Changing a minibinder against a Bacteroidota polysaccharide deacetylase

Target, a polysaccharide deacetylase family protein from Bacteroidota (possibly one domain of it): MKTGIEKQIFLTFDDGPTPEITTQVLLLLKEFQVKATFFCLGKNVETHPEIFREIIEQGHVAGNHTYSHPNGWKTSDKIYLDDIDKASQFIKSKLFRPPYGKISPLQWLYLRKKYRIALWTCLSKDYSEKLSNNKIFSRIVKATHPGAIIVFHDSKKAWQKLKNVLPEYLEYLKSENYKCLPLKND

Starting binder, a helical design of 65 residues: MTKKEIIHEDFAEIKEAFEKSTMPAERKMFLSLMRQFLKQFAEYFGEELEKLLKMVEELEEEENQ

In silico complex, binder last:
Amino acid sequence: MKTGIEKQIFLTFDDGPTPEITTQVLLLLKEFQVKATFFCLGKNVETHPEIFREIIEQGHVAGNHTYSHPNGWKTSDKIYLDDIDKASQFIKSKLFRPPYGKISPLQWLYLRKKYRIALWTCLSKDYSEKLSNNKIFSRIVKATHPGAIIVFHDSKKAWQKLKNVLPEYLEYLKSENYKCLPLKND
Amino acid sequence: MTKKEIIHEDFAEIKEAFEKSTMPAERKMFLSLMRQFLKQFAEYFGEELEKLLKMVEELEEEENQ
Repeated sequence: MKTGIEKQIFLTFDDGPTPEITTQVLLLLKEFQVKATFFCLGKNVETHPEIFREIIEQGHVAGNHTYSHPNGWKTSDKIYLDDIDKASQFIKSKLFRPPYGKISPLQWLYLRKKYRIALWTCLSKDYSEKLSNNKIFSRIVKATHPGAIIVFHDSKKAWQKLKNVLPEYLEYLKSENYKCLPLKND
Repeated sequence: MTKKEIIHEDFAEIKEAFEKSTMPAERKMFLSLMRQFLKQFAEYFGEELEKLLKMVEELEEEENQ
């Protein structure tokens, strides 16, 4: 944004919905009156449609994160695209985020016709076993600016970091007058 | 369209997307796509060249009989 910049930030959560974890994330987002974007796995939505419905009903946006989380560089284009199409049966969205940020030329050429491909400005690394809560918090604070797109994971691997870091970060954003918005799904 | 024309159009589409993008992560993705595309093209062209060389070798052997 060049002039008249609002303090907007886009919080995004990959790999859900995950029982208990996604629900706790939703409760926290509701407590802070913020909206976010959830890039869901089709397999998880198929298994937990009620949690997915909660995401939508609470005013968040969902995106397609494939069905089974394949790596686009290590998966044939046909299998990769079929996996995404399978996920689209459960996730109606114009937003797509490739697992690992990895996609081939043919995959991109095909997907850009149907989806807005959403990457990020900051990967929180909330799944890391090596980074402390304080280092993850410092990382995302340093990356905070108007228009930032931050990636978290509402997954079992990330939860121990996320449950401690996310509330503190939301307090930080509130104190800095940031508005948390979902990515546009239009 | 010929295979050459399709390759040029597909590469140009990725390059145009790179030129329009201002987000570092997207620009990095588009650079990766262009690199992957050119590598695949180079492998395909190299395979075709090897086929043509082998064909000439066979014709040379026939001519020497």

The site on the target includes the helix residues P105, L106, W108, L109 and R112, the strand residue I149, and the loop residues W73, G101, I103, S104, L119, W120 and T121. All structures and binding effects here are computed, not measured, and may be mistaken. Each mutant is built on the running best and compared with it. At first that is the starting binder, which the prediction cannot place reliably on the target. Changes always name binder residues.

Mutant 1. What do E13D in helix 1 and A25E and M29Q in helix 2 do? Result: The mutant ranks worse. Neither it nor the starting binder has a dependable position on the target, so contacts cannot explain the difference. The starting binder remains the running best.

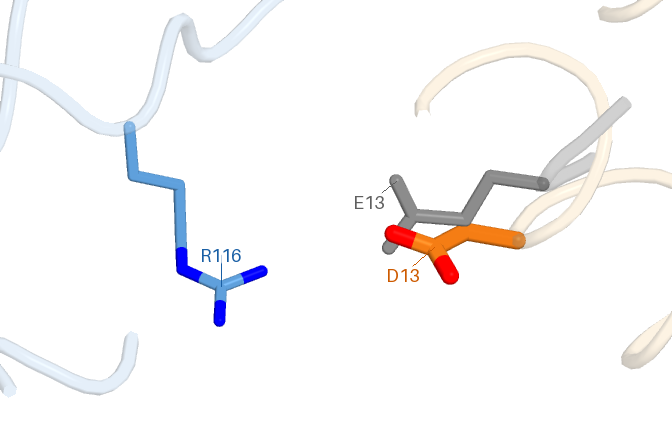
E13D near target R116, with the old binder laid onto the new pose; close-ups show old side chains in gray, new ones in orange and target residues in blue. The close-ups each come from a single predicted structure, whose polar contacts are dashed; the description keeps to bonds found in a majority of the models.

Mutant 2. How do A25S, M29F and S32Y, all in helix 2, affect the design? Result: They are predicted to improve binding greatly. The binder now settles into a definite position. F29 lies against target I103, W108 and L119, Y32 meets target W73, and S25 forms a hydrogen bond to the backbone of target W120. The new rings plausibly help by covering nonpolar surface, though no single change can take the credit. All three are carried forward.

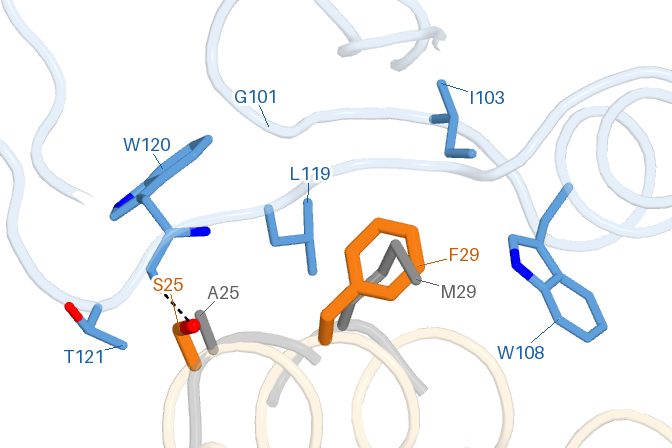
M29F and A25S with target G101, I103, W108, L119, W120 and T121.

Mutant 3. What follows from F37S in helix 2? Result: This is a far poorer predicted binder. F37 rests on target P105 and L109, and with serine there the binder can no longer be placed with confidence. A small polar side chain presumably cannot replace the ring's cover of these nonpolar residues. F37 stays.

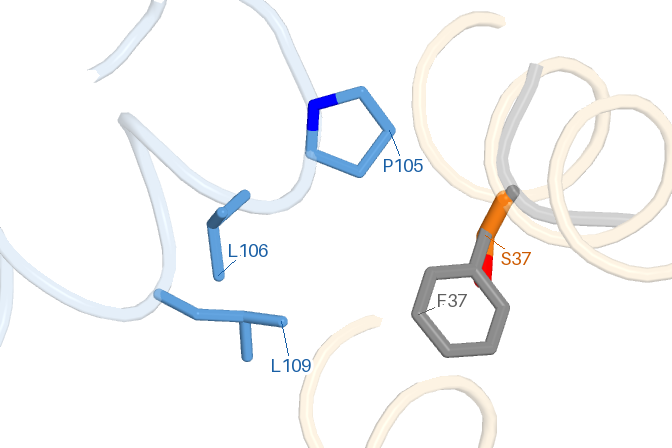
F37S with target P105, L106 and L109.

Mutant 4. How does the binder fare with A17M in helix 1 and F29L, F30S and F41L in helix 2? Result: It comes out far behind in the prediction. In the running best, A17, F29 and F30 all touch target W108, F29 also reaches target I103 and L119, and F41 meets target L106. The mutant has no reliable placement. Removing three rings while enlarging A17 may spoil the fit, especially around W108, but the effects cannot be separated. None is kept.

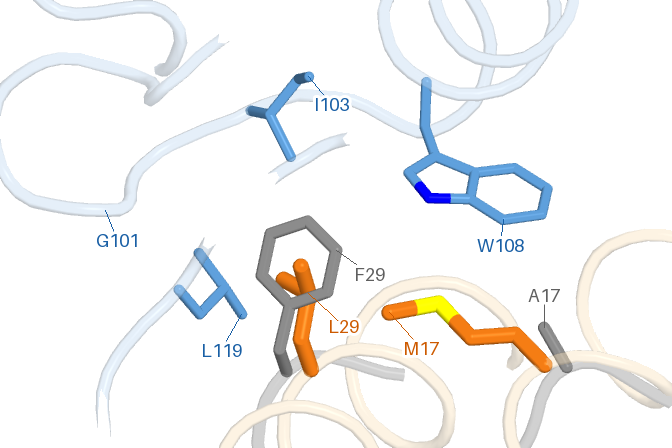
F29L and A17M with target G101, I103, W108 and L119.

Mutant 5. What about E13S in helix 1 with E26W, L33W and Q36L in helix 2? Result: The set is predicted to destabilize the complex severely. Beforehand, E13 touches target L109 and forms a salt bridge with target R112. E26 lies against target L119, L33 against S104, P105 and W108, and Q36 against P105. Afterwards the binding position is uncertain. The lost charge pair or crowding by the tryptophans could be responsible, and the set is dropped.

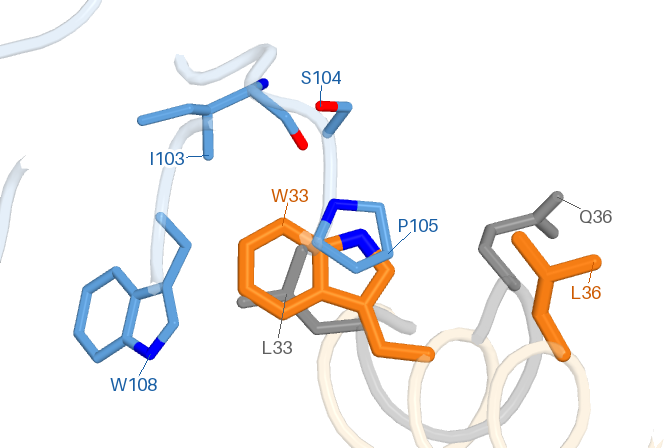
L33W and Q36L with target I103, S104, P105 and W108.

Mutant 6. Where do E13D and A17G in helix 1, plus F30Y and Q40H in helix 2, leave the design? Result: It ranks far worse. D13 keeps the salt bridge to target R112, but this shorter acid no longer reaches target L109, and binder I14 also loses L109. G17 gives up alanine's contact with target W108. Y30 still meets W108, and H40, like Q40, only grazes target L106. Helix 1 seems to lose its close nonpolar fit, perhaps also because glycine weakens helices. The running best stands.

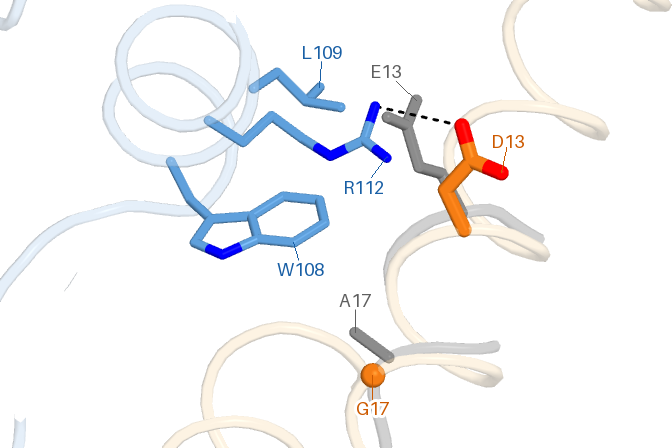
E13D and A17G with target W108, L109 and R112.

Mutant 7. What is the effect of E26F in helix 2? Result: It is predicted to impair binding heavily. E26 lies against target L119, and with F26 the prediction finds no trustworthy arrangement. A ring might seem a good partner for leucine, but it may be too bulky here, or the position may need a polar tip facing water. E26 is retained.

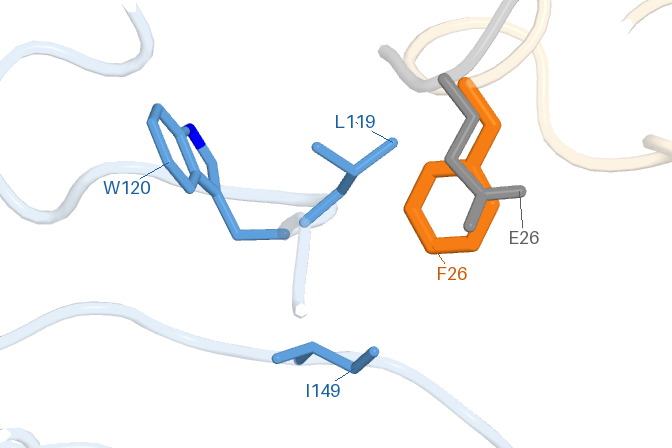
E26F with target L119, W120 and I149.

Mutant 8. How does Y32D in helix 2 compare? Result: The mutant falls far behind in the prediction. Y32 leans on target W73, whereas D32 leaves the binder without a settled position. Aspartate offers little nonpolar surface, and its charge is probably costly to shield from water beside a tryptophan. The change is discarded.

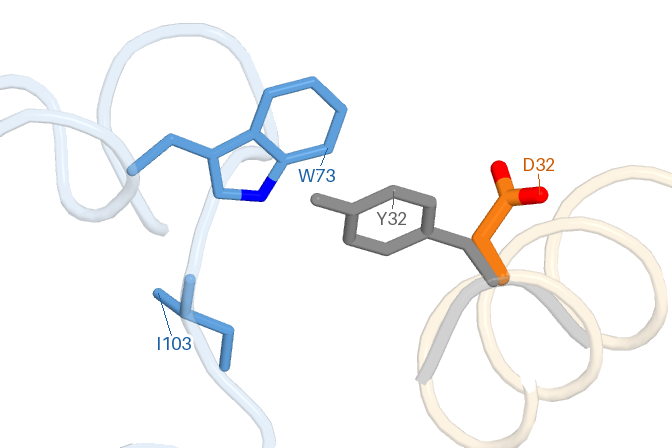
Y32D with target W73 and I103.

Mutant 9. What happens with M23L, in the loop between helices 1 and 2, and Q36M and F37L in helix 2? Result: The mutant is a much poorer predicted binder. M23 reaches target L119, W120, T121 and I149, Q36 touches target P105, and F37 covers P105 and L109. No dependable placement survives the changes. Leucine is nonpolar too, but may lack methionine's flexible reach or phenylalanine's breadth. The blame cannot be assigned, and nothing is carried forward.

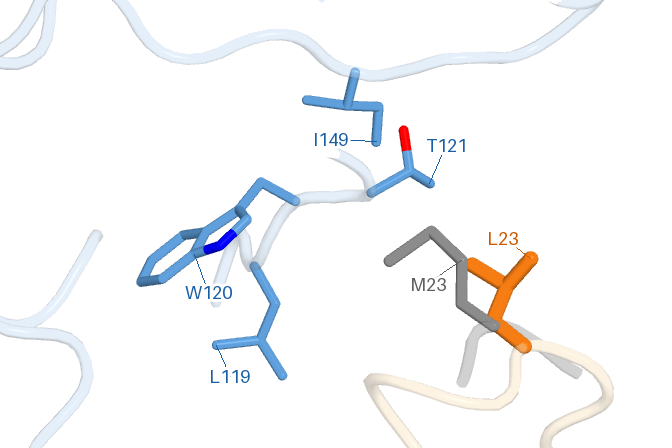
M23L with target L119, W120, T121 and I149.

Mutant 10. What does D10N in helix 1 do? Result: It is predicted to stabilize the complex. Both the old and new side chains touch target L109, so the contacts do not explain the gain. One possibility is that a neutral amide sits more easily than a charge beside leucine. This mutant becomes the running best.

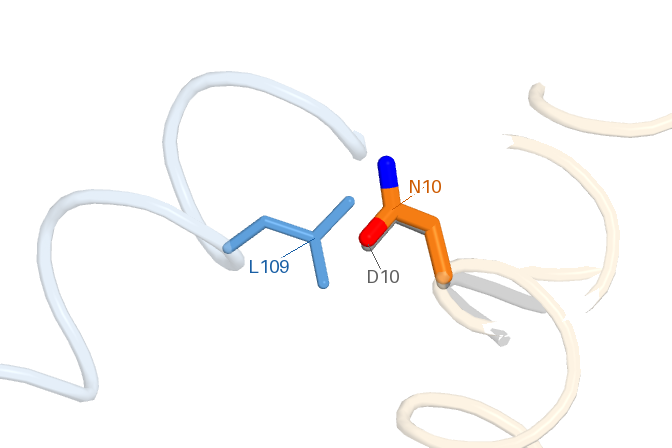
D10N with target L109.

Mutant 11. How do E13F in helix 1 and E26A, Y32F and Q40F in helix 2 perform together? Result: They rank far worse. In the running best, E13 touches target L109 and pairs with target R112, E26 meets L119, Y32 meets W73, and Q40 brushes L106. The mutant cannot be positioned reliably. Every change makes the surface less polar, which by itself is evidently not enough, and losing the two glutamates may contribute. All four are set aside.

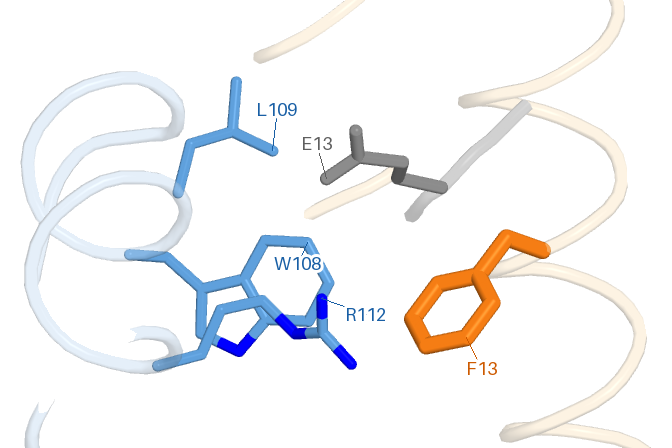
E13F with target W108, L109 and R112.

Mutant 12. What comes of S25A, Y32T and Q36M in helix 2 with E57S in helix 3? Result: The mutant comes out ahead in the prediction. Q36 touches only target P105, while M36 extends over W73 and S104 as well, and the smaller T32 still meets W73. A25 loses the hydrogen bond and only skims target L119 and W120, and binder M23 lets go of target I149. Position 57 stays clear of the target. Methionine's wider cover may drive the gain, though it is not isolated. Neither the hydrogen bond nor a ring at 32 appears essential. All four changes enter the running best.

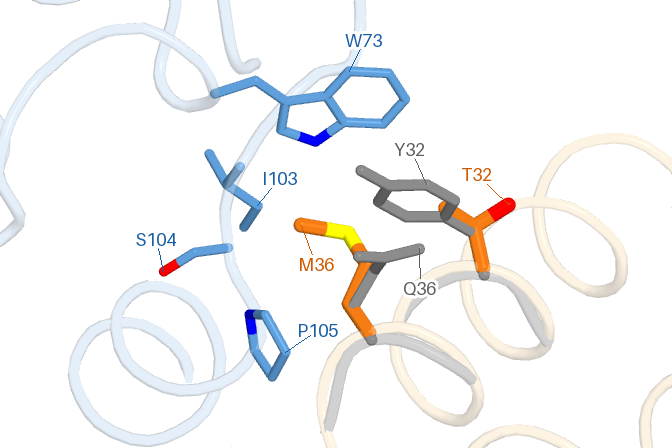
Q36M and Y32T with target W73, I103, S104 and P105.

Mutant 13. What do E13K and A17I in helix 1 and F30V in helix 2 bring? Result: Predicted binding is greatly impaired. K13 loses the salt bridge, brings a like charge near target R112, and hardly reaches target L109. I17 touches R112 in addition to target W108, V30 keeps W108, and binder F37 gains target L106. However, binder M23 comes away from target L119, W120 and T121. Charge repulsion or extra bulk at 17 may shift the binder. The changes are not kept.

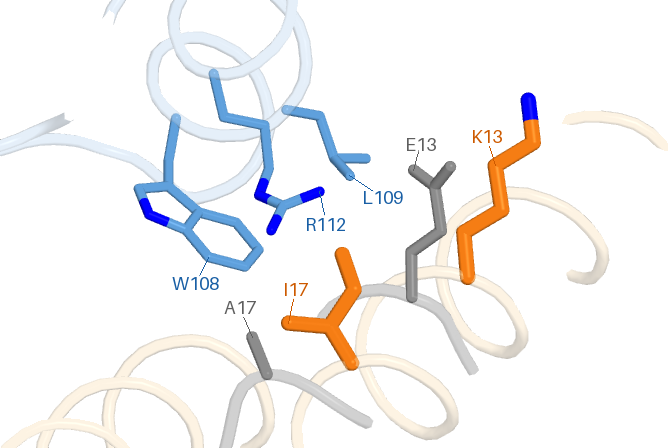
A17I and E13K with target W108, L109 and R112.

Mutant 14. How does the design respond to N10D and E13F in helix 1 with F30A and M36Q in helix 2? Result: It ranks worse. D10 still touches target L109, but reverses the favorable change of mutant 10. F13 rests against target R112 without a salt bridge and leaves L109, while A30 falls short of target W108. Q36 keeps target W73 and P105, but both it and binder L33 lack the contact with target S104. Several losses probably add up, and the running best is unchanged.

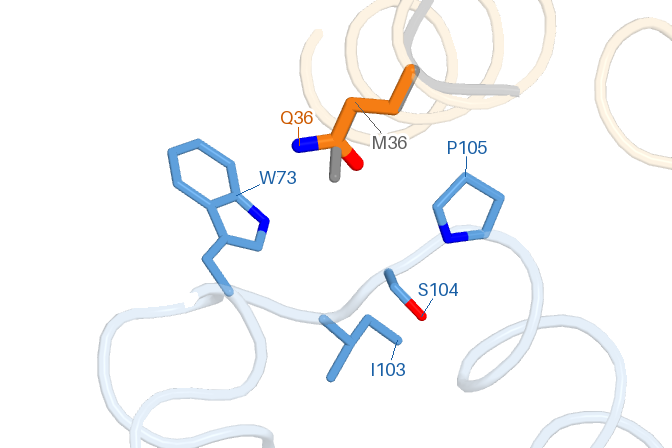
M36Q with target W73, I103, S104 and P105.

Mutant 15. What is the outcome of A25V and F30L in helix 2 with E61K in helix 3? Result: The complex is predicted to be strongly destabilized. V25 sits more fully against target W120 than alanine does, L30 keeps target W108, and neither residue at 61 holds a contact with the target. Elsewhere, binder I14 loses target L109, and binder L33 and M36 lose target S104. This suggests a small shift across the interface, but its cause is unclear. The mutant is dropped.

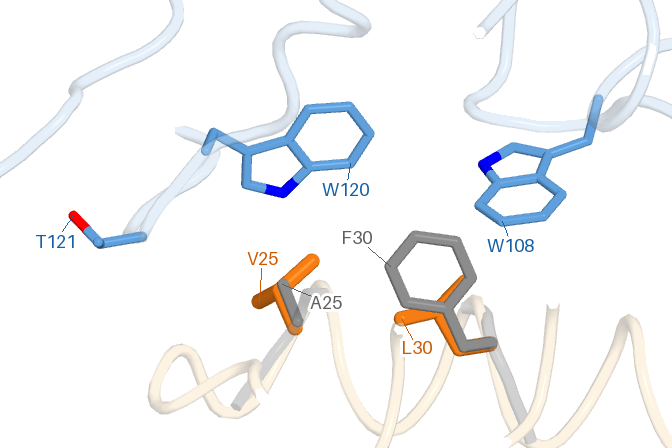
A25V and F30L with target W108, W120 and T121.

Mutant 16. What about K20E in helix 1 with F29M and M36Q in helix 2? Result: The mutant ranks about the same. M29 keeps target I103 and L119 but not W108, and Q36 retains only target P105. Binder L33 gains I103, which may partly compensate, while position 20 stays off the target. In this setting, neither F29 nor M36 is indispensable. The running best stays in place.

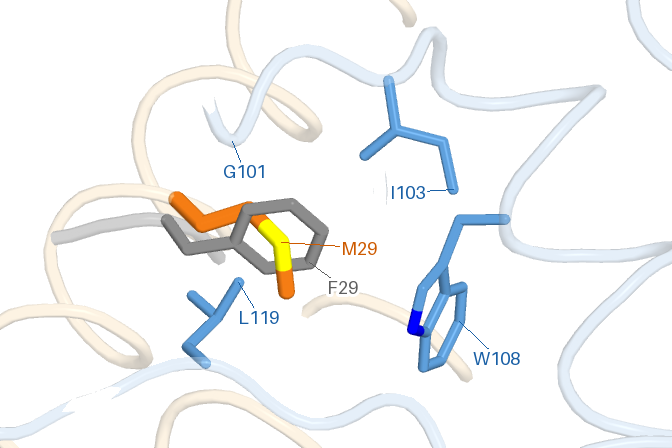
F29M with target G101, I103, W108 and L119.

Mutant 17. How do N10F in helix 1 and A25V, F29M and F30L in helix 2 compare? Result: Predicted binding is essentially unchanged. F10 touches target L109 as N10 does, V25 fits more closely against target L119 and W120, and L30 keeps target W108. Again M29 gives up W108 while binder L33 gains target I103. A25V and F30L also appear in mutant 15, so their effect seems to depend on the accompanying changes, or else E61K drives that loss. These changes are not adopted.

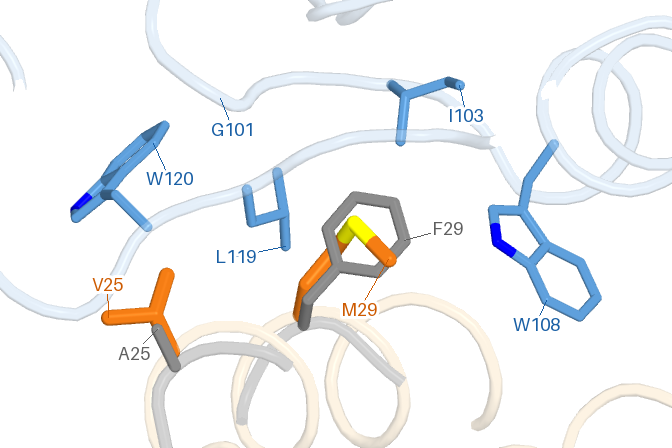
F29M and A25V with target G101, I103, W108, L119 and W120.

The overall best is mutant 12, which differs from the start by D10N, M29F, S32T, Q36M and E57S. It ranks far better than the starting binder, and its interface is predicted with confidence.

Final binder: MTKKEIIHENFAEIKEAFEKSTMPAERKFFLTLMRMFLKQFAEYFGEELEKLLKMVSELEEEENQ

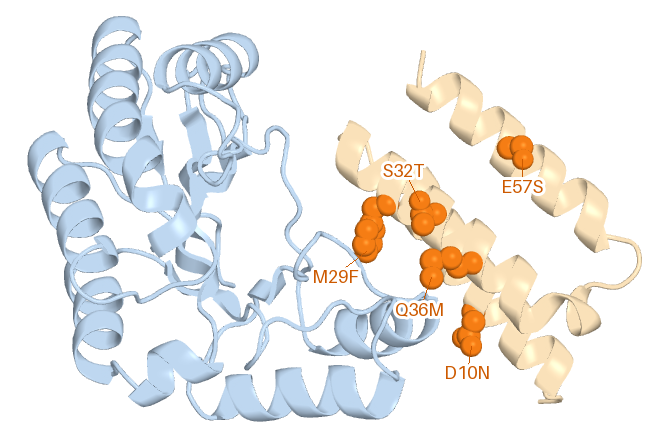
The final complex, with the target in pale blue, the binder in pale orange and side chains that differ from the start as orange spheres.

For this target, the predictions favor a well-fitted nonpolar face along binder helices 1 and 2. Binder I14, A17, F29, F30 and L33 surround target W108, with F29 also covering target I103 and L119. Binder L33, M36 and F37 cover target P105, F41 meets target L106, and the loop residue M23 reaches target L119, W120 and T121. Of these, F37 has the most direct support, from a single change. Methionine at 29, leucine at 30 and glutamine at 36 are tolerated in some combinations.

Around that face, the predictions favor neutral asparagine over aspartate at binder position 10, glutamate at 26, and an uncharged threonine or tyrosine at 32 beside target W73. They also favor glutamate at 13, pairing with target R112, and alanine at 17, although neither position is tested alone. The clearest things to avoid are serine at 37, phenylalanine at 26 and aspartate at 32. On weaker evidence from combined changes, the predictions also disfavor lysine at 13, leucine at 23 and tryptophan at 33.